# Side-chain swaps in a nanobody against a DUF3805 protein

The target is a DUF3805 domain-containing protein from Gammaproteobacteria. Its site spans a partly hydrophobic β-sheet face, an adjoining acidic helix and loops rich in aspartate and glutamate.

Target sequence: MNILETDHWCLMLPSEWQAENDDDIIRIVDQDEVGEIEITTLHKQSGKVMPAEIQDMAREESPEVPEWKAANAGAFSGVSGRYREDGAAVREWYLGSDSLLLYVTYVCDEDDAGLDDASVDELLGTLVVGDSQKA

Starting nanobody: QVQLQESGGGLVQPGGSLRLSCAASGFDSDTLIMSWVRQAPGEGREWVSSIILDTGSPWYADSVKGRFTIARDNVKNTLYLLMDSLKSDDTAVYYCAKRGLLNSYLPKDYWGQGTQVTVSS

Modelled complex:
């Protein structure tokens, strides 16, 4: 169990998951290579992220998702949904806290859908806001 | 349909500034968010910034926060990206897009030909 720490958020990374930090995108891959999590951090210029903005972002950017449900992931809250496309099973989250919005995806082969669900939910459930970096 | 034409790119020295423009035509009333996306040579496309059209609320990637400013001219339907403190890492083709968030496995739509920004090495 390791701490995956970024400038803006942290989570507990189980030892079977590996992380790659690539600027604005964090990629997290299961050792079995069943699926991949990607996390993108979006900064709102000023003020806190509002629920309506999360819903607008999700619907505009991810129209493939037929239904959005309320979601909580540790210190973050927002919406989540899932769909299937081109032989892949996709889960998407838009999660806000203060001025941060996390865009999270989990992708795997359609035949593997659901295998990682509990592990992914547990991993995302450890999200916390990182120690602030001063602008 | 919406047509997007980017302009304003060019060659600039590190620390320099540029202003990119995106002229939108055929804009439909359902579009709520506009974005800038970039692609460096040999790399995937990267989300840069978005603006919520109703409120003008601007959003930024960590790599450009504090250096870039997204803005919209409400009268002209023109989207801008004001880039300050440019670095060599900002060298890329910049695209204006309706959908700007990308997943490396399932890339989403792009618009236009883009405009080249080159920050001298």
């Amino acid at each position: 169990m390791n701490i995956l720490e970024t400038d803006h958020w942290c989570l507990m990374l189980p030892s079977e998951w590996q992380a790659e930090n690539d600027d604005d995108i964090i990629r997290i891959v299961d050792q079995d290579e069943v699926g991949e999590i990607e996390i993108t951090t979006l900064h709102k210029q000023s003020g806190k992220v509002m629920p309506a903005e999360i819903q607008d972002m999700a619907r505009e950017e991810s129209p493939e998702v037929p239904e959005w449900k309320a979601a909580n992931a540790g210190a973050f809250s927002g919406v989540s949904g899932r769909y299937r496309e081109d032989g892949a099973a996709v889960r998407e989250w838009y999660l806000g806290s203060d001025s941060l919005l996390l865009y999270v995806t989990y992708v795997c082969d359609e035949d593997d859908a659901g295998l990682d669900d509990a592990s992914v939910d547990e991993l995302l459930g450890t999200l916390v806001v990182g120690d602030s970096q001063k602008a | 349909q919406v047509q997007l034409q980017e302009s304003g790119g060019g060659l600039v020295q590190p620390g320099g500034s540029l202003r990119l423009s995106c002229a939108a035509s055929g804009f439909d009333s359902d579009t709520l968010i506009m974005s800038w996306v970039r692609q460096a040579p040999g790399e995937g496309r990267e989300w840069v910034s978005s603006i919520i059209l109703d409120t003008g609320s601007p959003w930024y990637a960590d790599s450009v926060k504090g250096r870039f400013t997204i803005a919209r001219d409400n009268v002209k339907n023109t989207l801008y990206l004001l880039m300050d403190s440019l670095k060599s890492d900002d060298t890329a083709v910049y695209y204006c897009a309706k959908r700007g968030l990308l997943n490396s496995y399932l890339p989403k739509d792009y618009w236009g030909q883009g405009t080249q920004v080159t920050v001298s090495s």

All structures and outcomes here are computed, with each swap judged from a predicted interface instead of a measurement. Numbering is sequential along each chain, not by an antibody scheme.

In the starting model, the binder's CDR1 meets the helix, CDR2 lies between helix and sheet edge, and CDR3 reaches across the sheet. Each trial modifies the best design so far.

## Trial 1: L32H + N103P + S104R + K108F

L32H + N103P + S104R + K108F is predicted to be severely damaging. Beforehand, binder Leu32 rests on target Asp56, Asn103 on target Thr105, and Ser104 hydrogen-bonds to target Glu38, while Lys108 has no stable partner. The variant cannot be placed reliably, so the cause is unresolved and the starting design stays.

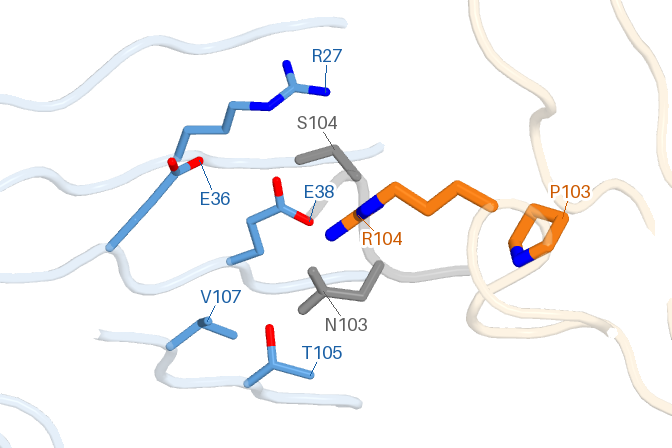
S104R and N103P overlaid on the earlier pose near target Arg27, Glu38 and Thr105, with old side chains gray, new ones orange and target residues blue. Here and below, any dashes link polar atoms that lie close in one sampled model; the description keeps to bonds found in a majority of the models.

## Trial 2: G100A + N103P

With G100A + N103P, predicted affinity rises, and both swaps are carried forward. Binder Ala100 keeps glycine's backbone hydrogen bond to target Glu61, while Pro103 only grazes target Thr105, where asparagine packed. Both swaps restrict the backbone and may therefore preorganize CDR3, although neither is tested alone.

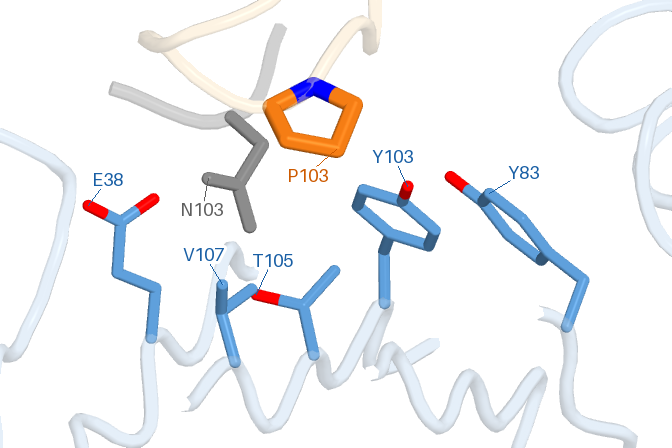
N103P beside target Tyr103, Thr105 and Val107.

## Trial 3: S29F + L32H + T55S + P58A

S29F + L32H + T55S + P58A is predicted to be tolerated, without gain, and is not kept. Binder His32 trades leucine's backbone hydrogen bond to target Glu60 for a bond to target Arg59. Binder Ala58 preserves proline's contacts with target Gln45, and the new Phe29 and Ser55 make no lasting contact.

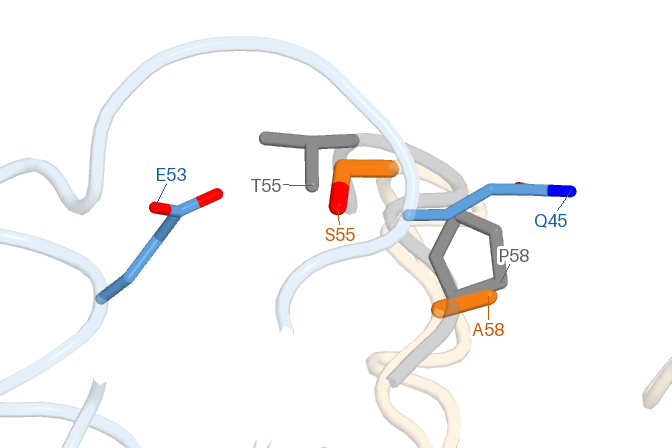
P58A and T55S with target Gln45 and Glu53.

## Trial 4: L101W + P103Y

Under L101W + P103Y, predicted affinity falls steeply, and the pair is dropped. Binder Leu101 had fitted among target Leu42, Glu61 and Tyr103, with binder Pro103 skimming the sheet. Two large aromatic rings may overfill this space, but no dependable pose is available to confirm it.

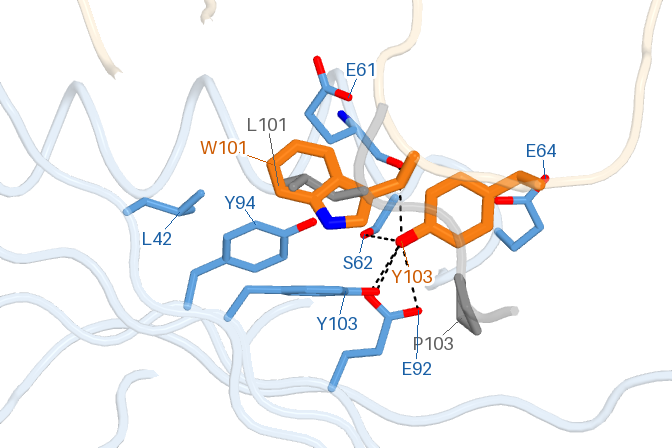
L101W and P103Y near target Leu42, Glu61, Tyr94 and Tyr103.

## Trial 5: P58A

P58A alone is predicted to be advantageous and is retained. Like proline, alanine lies against target Gln45 and shares a backbone hydrogen bond with it, so local contacts do not explain the gain. Elsewhere, binder Ser104 gains a hydrogen bond to target Arg27, and binder Tyr105 regains target Ala88, perhaps because a freer backbone lets the nanobody settle. The companion swaps in trial 3 apparently masked this benefit.

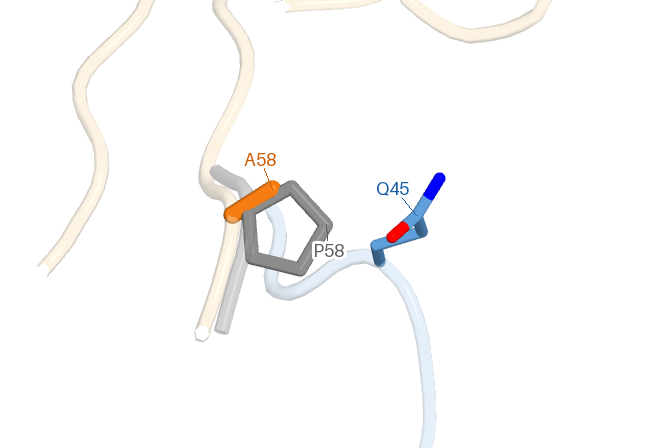
P58A next to target Gln45.

## Trial 6: S35T

S35T is predicted to be strongly damaging, so serine stays. Either residue at this binder position only brushes target Glu61, leaving the loss unexplained by contacts. The added methyl group might disturb the nanobody's own packing beneath CDR3.

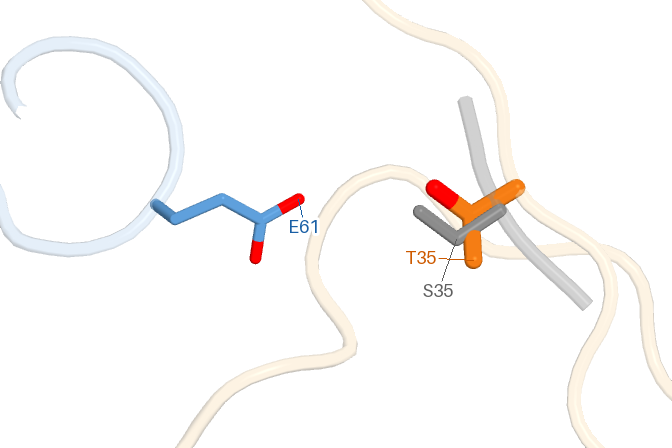
S35T near target Glu61.

## Trial 7: S57K

S57K makes predicted affinity fall sharply and is rejected. Binder Ser57 had hydrogen-bonded to target Glu53, and the variant has no trustworthy placement. Although lysine complements glutamate in charge, it may be too long here or be repelled by target Lys44.

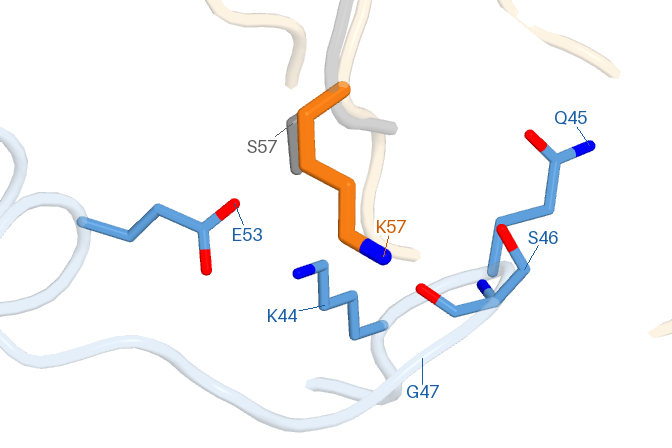
S57K overlaid on the earlier pose, with target Lys44, Gln45 and Glu53.

## Trial 8: W59V + A100H

W59V + A100H is predicted to be highly damaging and is discarded. Binder Trp59 had bridged sheet and helix, touching target Leu42, Lys44, Val49, Glu53, Met57 and Leu101. Valine probably cannot fill that pocket, and histidine may crowd the backbone bond from binder Ala100 to target Glu61. The modelled pose is too uncertain to test either idea.

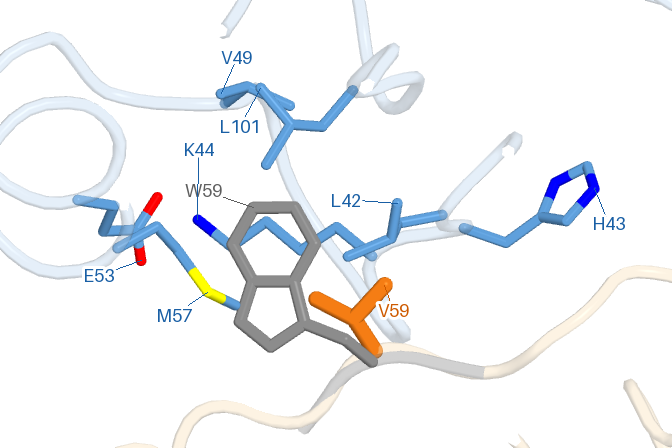
W59V overlaid on the earlier pose, among target Leu42, Val49, Met57 and Leu101.

## Trial 9: I52V + W59L

With I52V + W59L, predicted affinity falls, and neither swap is kept. Binder Leu59 still reaches target Leu42, Lys44 and Leu101 but loses Val49, Glu53 and Met57. Binder Val52 also loosens isoleucine's packing against target Glu53. Both smaller side chains withdraw from the helix, a plausible source of the loss.

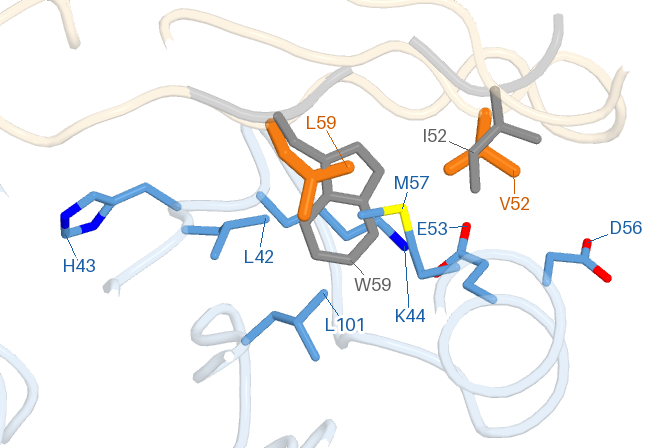
W59L and I52V with target Leu42, Lys44, Glu53 and Met57.

## Trial 10: I52N + S57T + L102R + L106F

I52N + S57T + L102R + L106F is predicted to be advantageous and becomes the best design so far. Binder Asn52 exchanges packing against target Glu53 for a hydrogen bond to target Asp56. Binder Thr57 keeps serine's bond to Glu53 and adds contact with target Lys44. In CDR3, where both leucines made only glancing contact, Arg102 forms salt bridges with target Glu64 and Glu85, and Phe106 covers target Glu85 and Val90. These changes suit an acidic surface with nonpolar patches, but none can be credited separately.

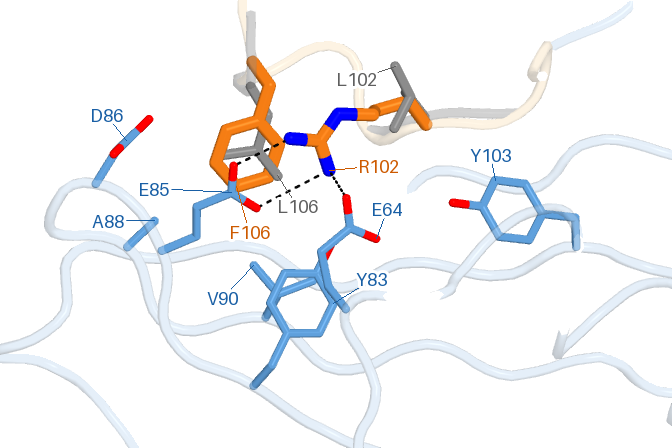
L106F and L102R facing target Glu64, Glu85 and Val90.

## Trial 11: Y105A + F106L

Y105A + F106L leaves predicted affinity about level and is not adopted. Binder Ala105 gives up most of tyrosine's packing against target Ala88 and Val107, while Leu106 leans on target Tyr83 in place of Glu85 and Val90. Neither binder ring appears essential.

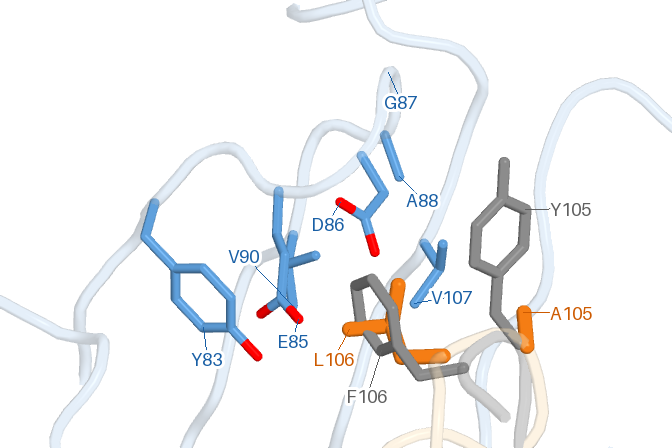
F106L and Y105A near target Tyr83, Ala88, Val90 and Val107.

## Trial 12: L32H + N52S + Y105R + K108F

L32H + N52S + Y105R + K108F is predicted to be tolerated, and the best design so far stands. Binder His32 still holds target Glu60, Ser52 loses the bond to target Asp56, and position 108 remains unengaged. Binder Arg105 preserves tyrosine's packing and adds a salt bridge to target Asp109, so gains and losses may cancel.

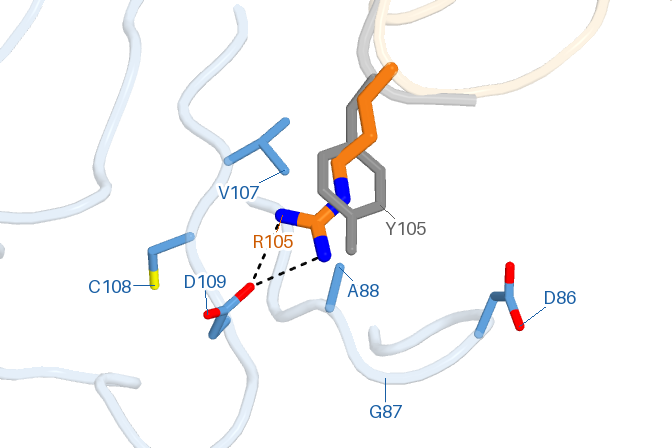
Y105R with target Ala88, Val107 and Asp109.

## Trial 13: T57D + A58I + R99N + L101R

After T57D + A58I + R99N + L101R, predicted affinity falls heavily, and the set is dropped. Binder Asp57 puts a negative charge beside target Glu53, where threonine made a hydrogen bond. Binder Asn99 loses arginine's salt bridge to target Glu64 and its bond to the target Glu61 backbone. Binder Arg101 loses leucine's contact with target Met57, while Ile58 retains target Gln45. Poorer charge pairing at positions 57 and 99 is a likely contributor.

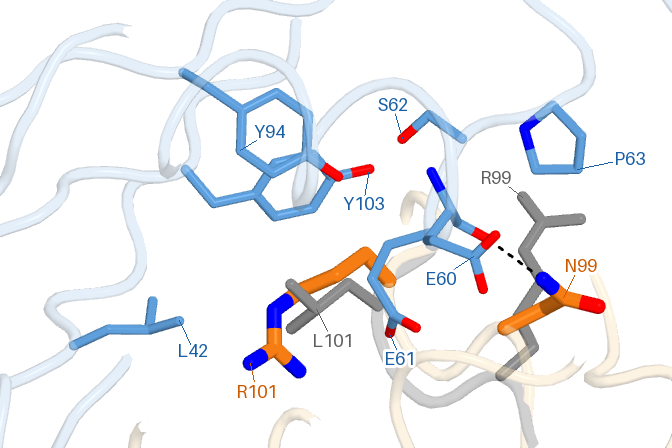
L101R and R99N near target Glu61, Pro63 and Tyr103.

## Trial 14: S50D + W59A

S50D + W59A is predicted to be very damaging and is not retained. The nanobody adopts a different pose in which neither new residue steadily touches the target. Alanine removes the pocket-filling indole, and aspartate introduces charge where binder Ser50 grazed target Met57. Either could dislodge the original arrangement.

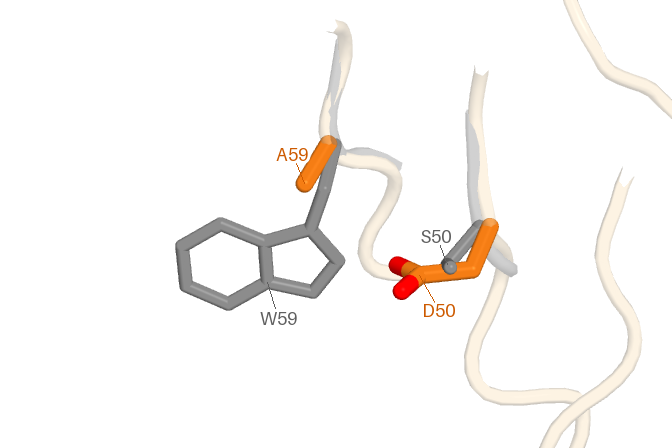
W59A and S50D with the old binder overlaid on the new pose and no target residue near enough to draw.

## Trial 15: L32F + N52I

L32F + N52I is predicted to be damaging, and both swaps are set aside. Binder Phe32 still packs against the helix but lacks leucine's backbone bond to target Glu60. Binder Ile52 cannot replace asparagine's bond to target Asp56, and binder Thr57 releases its bond to target Glu53. The combined loss of polar contacts may explain the decline.

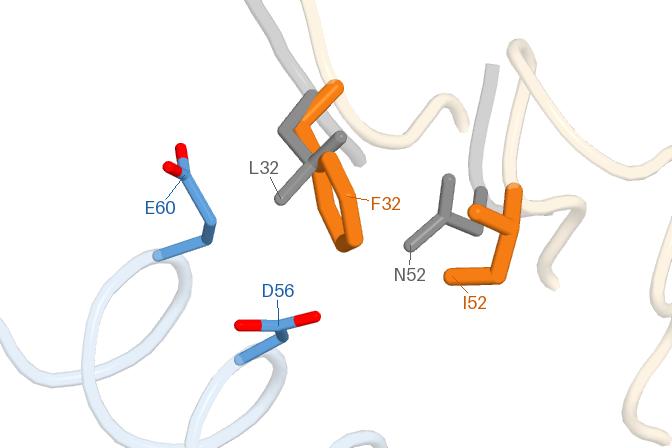
L32F and N52I beside target Asp56 and Glu60.

## Trial 16: R102Y + S104R

With R102Y + S104R, predicted affinity is essentially unchanged, and the pair is not carried forward. Binder Tyr102 forfeits the salt bridges to target Glu64 and Glu85, but binder Lys108 takes them over, which may compensate. Binder Arg104 trades serine's hydrogen bonds to target Glu38 for packing and a salt bridge to target Asp22, while approaching the like-charged target Arg27.

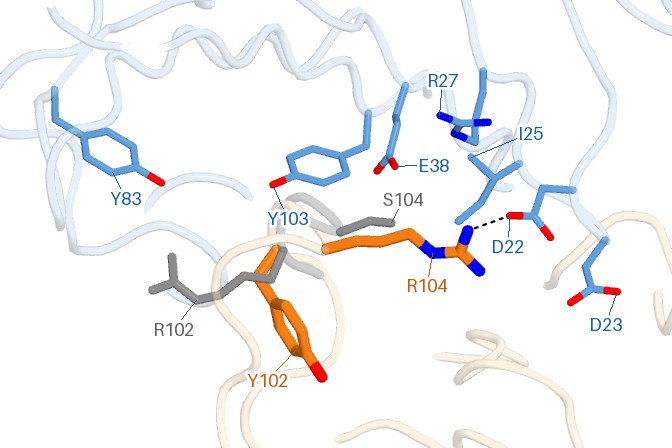
S104R and R102Y with target Asp22, Arg27, Glu38 and Tyr103.

## Trial 17: D30S + L32H + S104R + Y105R

D30S + L32H + S104R + Y105R is predicted to be tolerated and does not displace the best design so far. Binder position 30 stays peripheral, and His32 keeps leucine's contacts with target Glu60. Binder Arg104 and Arg105 add salt bridges to target Glu38 and Asp109, respectively, possibly offset by the hydrogen bonds that binder Asn52 and Thr57 lose.

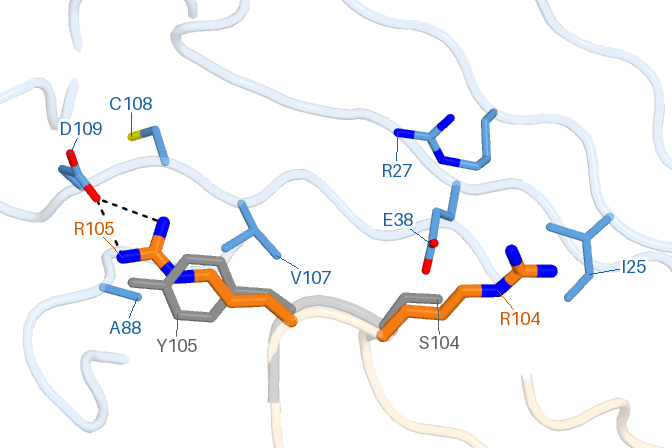
Y105R and S104R near target Arg27, Glu38, Val107 and Asp109.

## Final design

The best design overall comes from trial 10. It carries I52N + S57T + P58A + G100A + L102R + N103P + L106F, with a confidently modelled interface and predicted affinity far above that of the start.

Final nanobody: QVQLQESGGGLVQPGGSLRLSCAASGFDSDTLIMSWVRQAPGEGREWVSSINLDTGTAWYADSVKGRFTIARDNVKNTLYLLMDSLKSDDTAVYYCAKRALRPSYFPKDYWGQGTQVTVSS

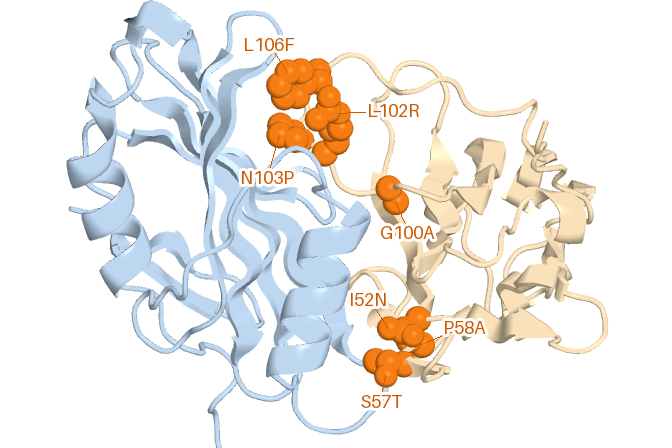
The final complex, with the target pale blue, the binder pale orange and side chains that differ from the start as orange spheres.

## What this target wants from a binder

The predictions favor a large hydrophobic anchor, binder Trp59, between the target's sheet and helix, flanked by backbone hydrogen bonds from positions 58 and 60. Alanine is preferred to proline at 58, the only gain traced to a single swap. Facing the acidic helix, the favored design has small, neutral hydrogen-bonding residues at 52 and 57.

In CDR3, the predictions favor Arg99 and Leu101 around target Glu61, the pairing of Ala100 with Pro103, and a positive charge near target Glu64 and Glu85, supplied from position 102 or 108. Binder positions 104 to 106 accept varied side chains, though variants with extra salt bridges there show no net predicted gain.

The predictions argue against threonine at 35 and lysine at 57. On the evidence of combined swaps only, they also discourage shrinking Trp59, removing Arg99, enlarging positions 100 and 101, and placing aspartate at 50 or 57.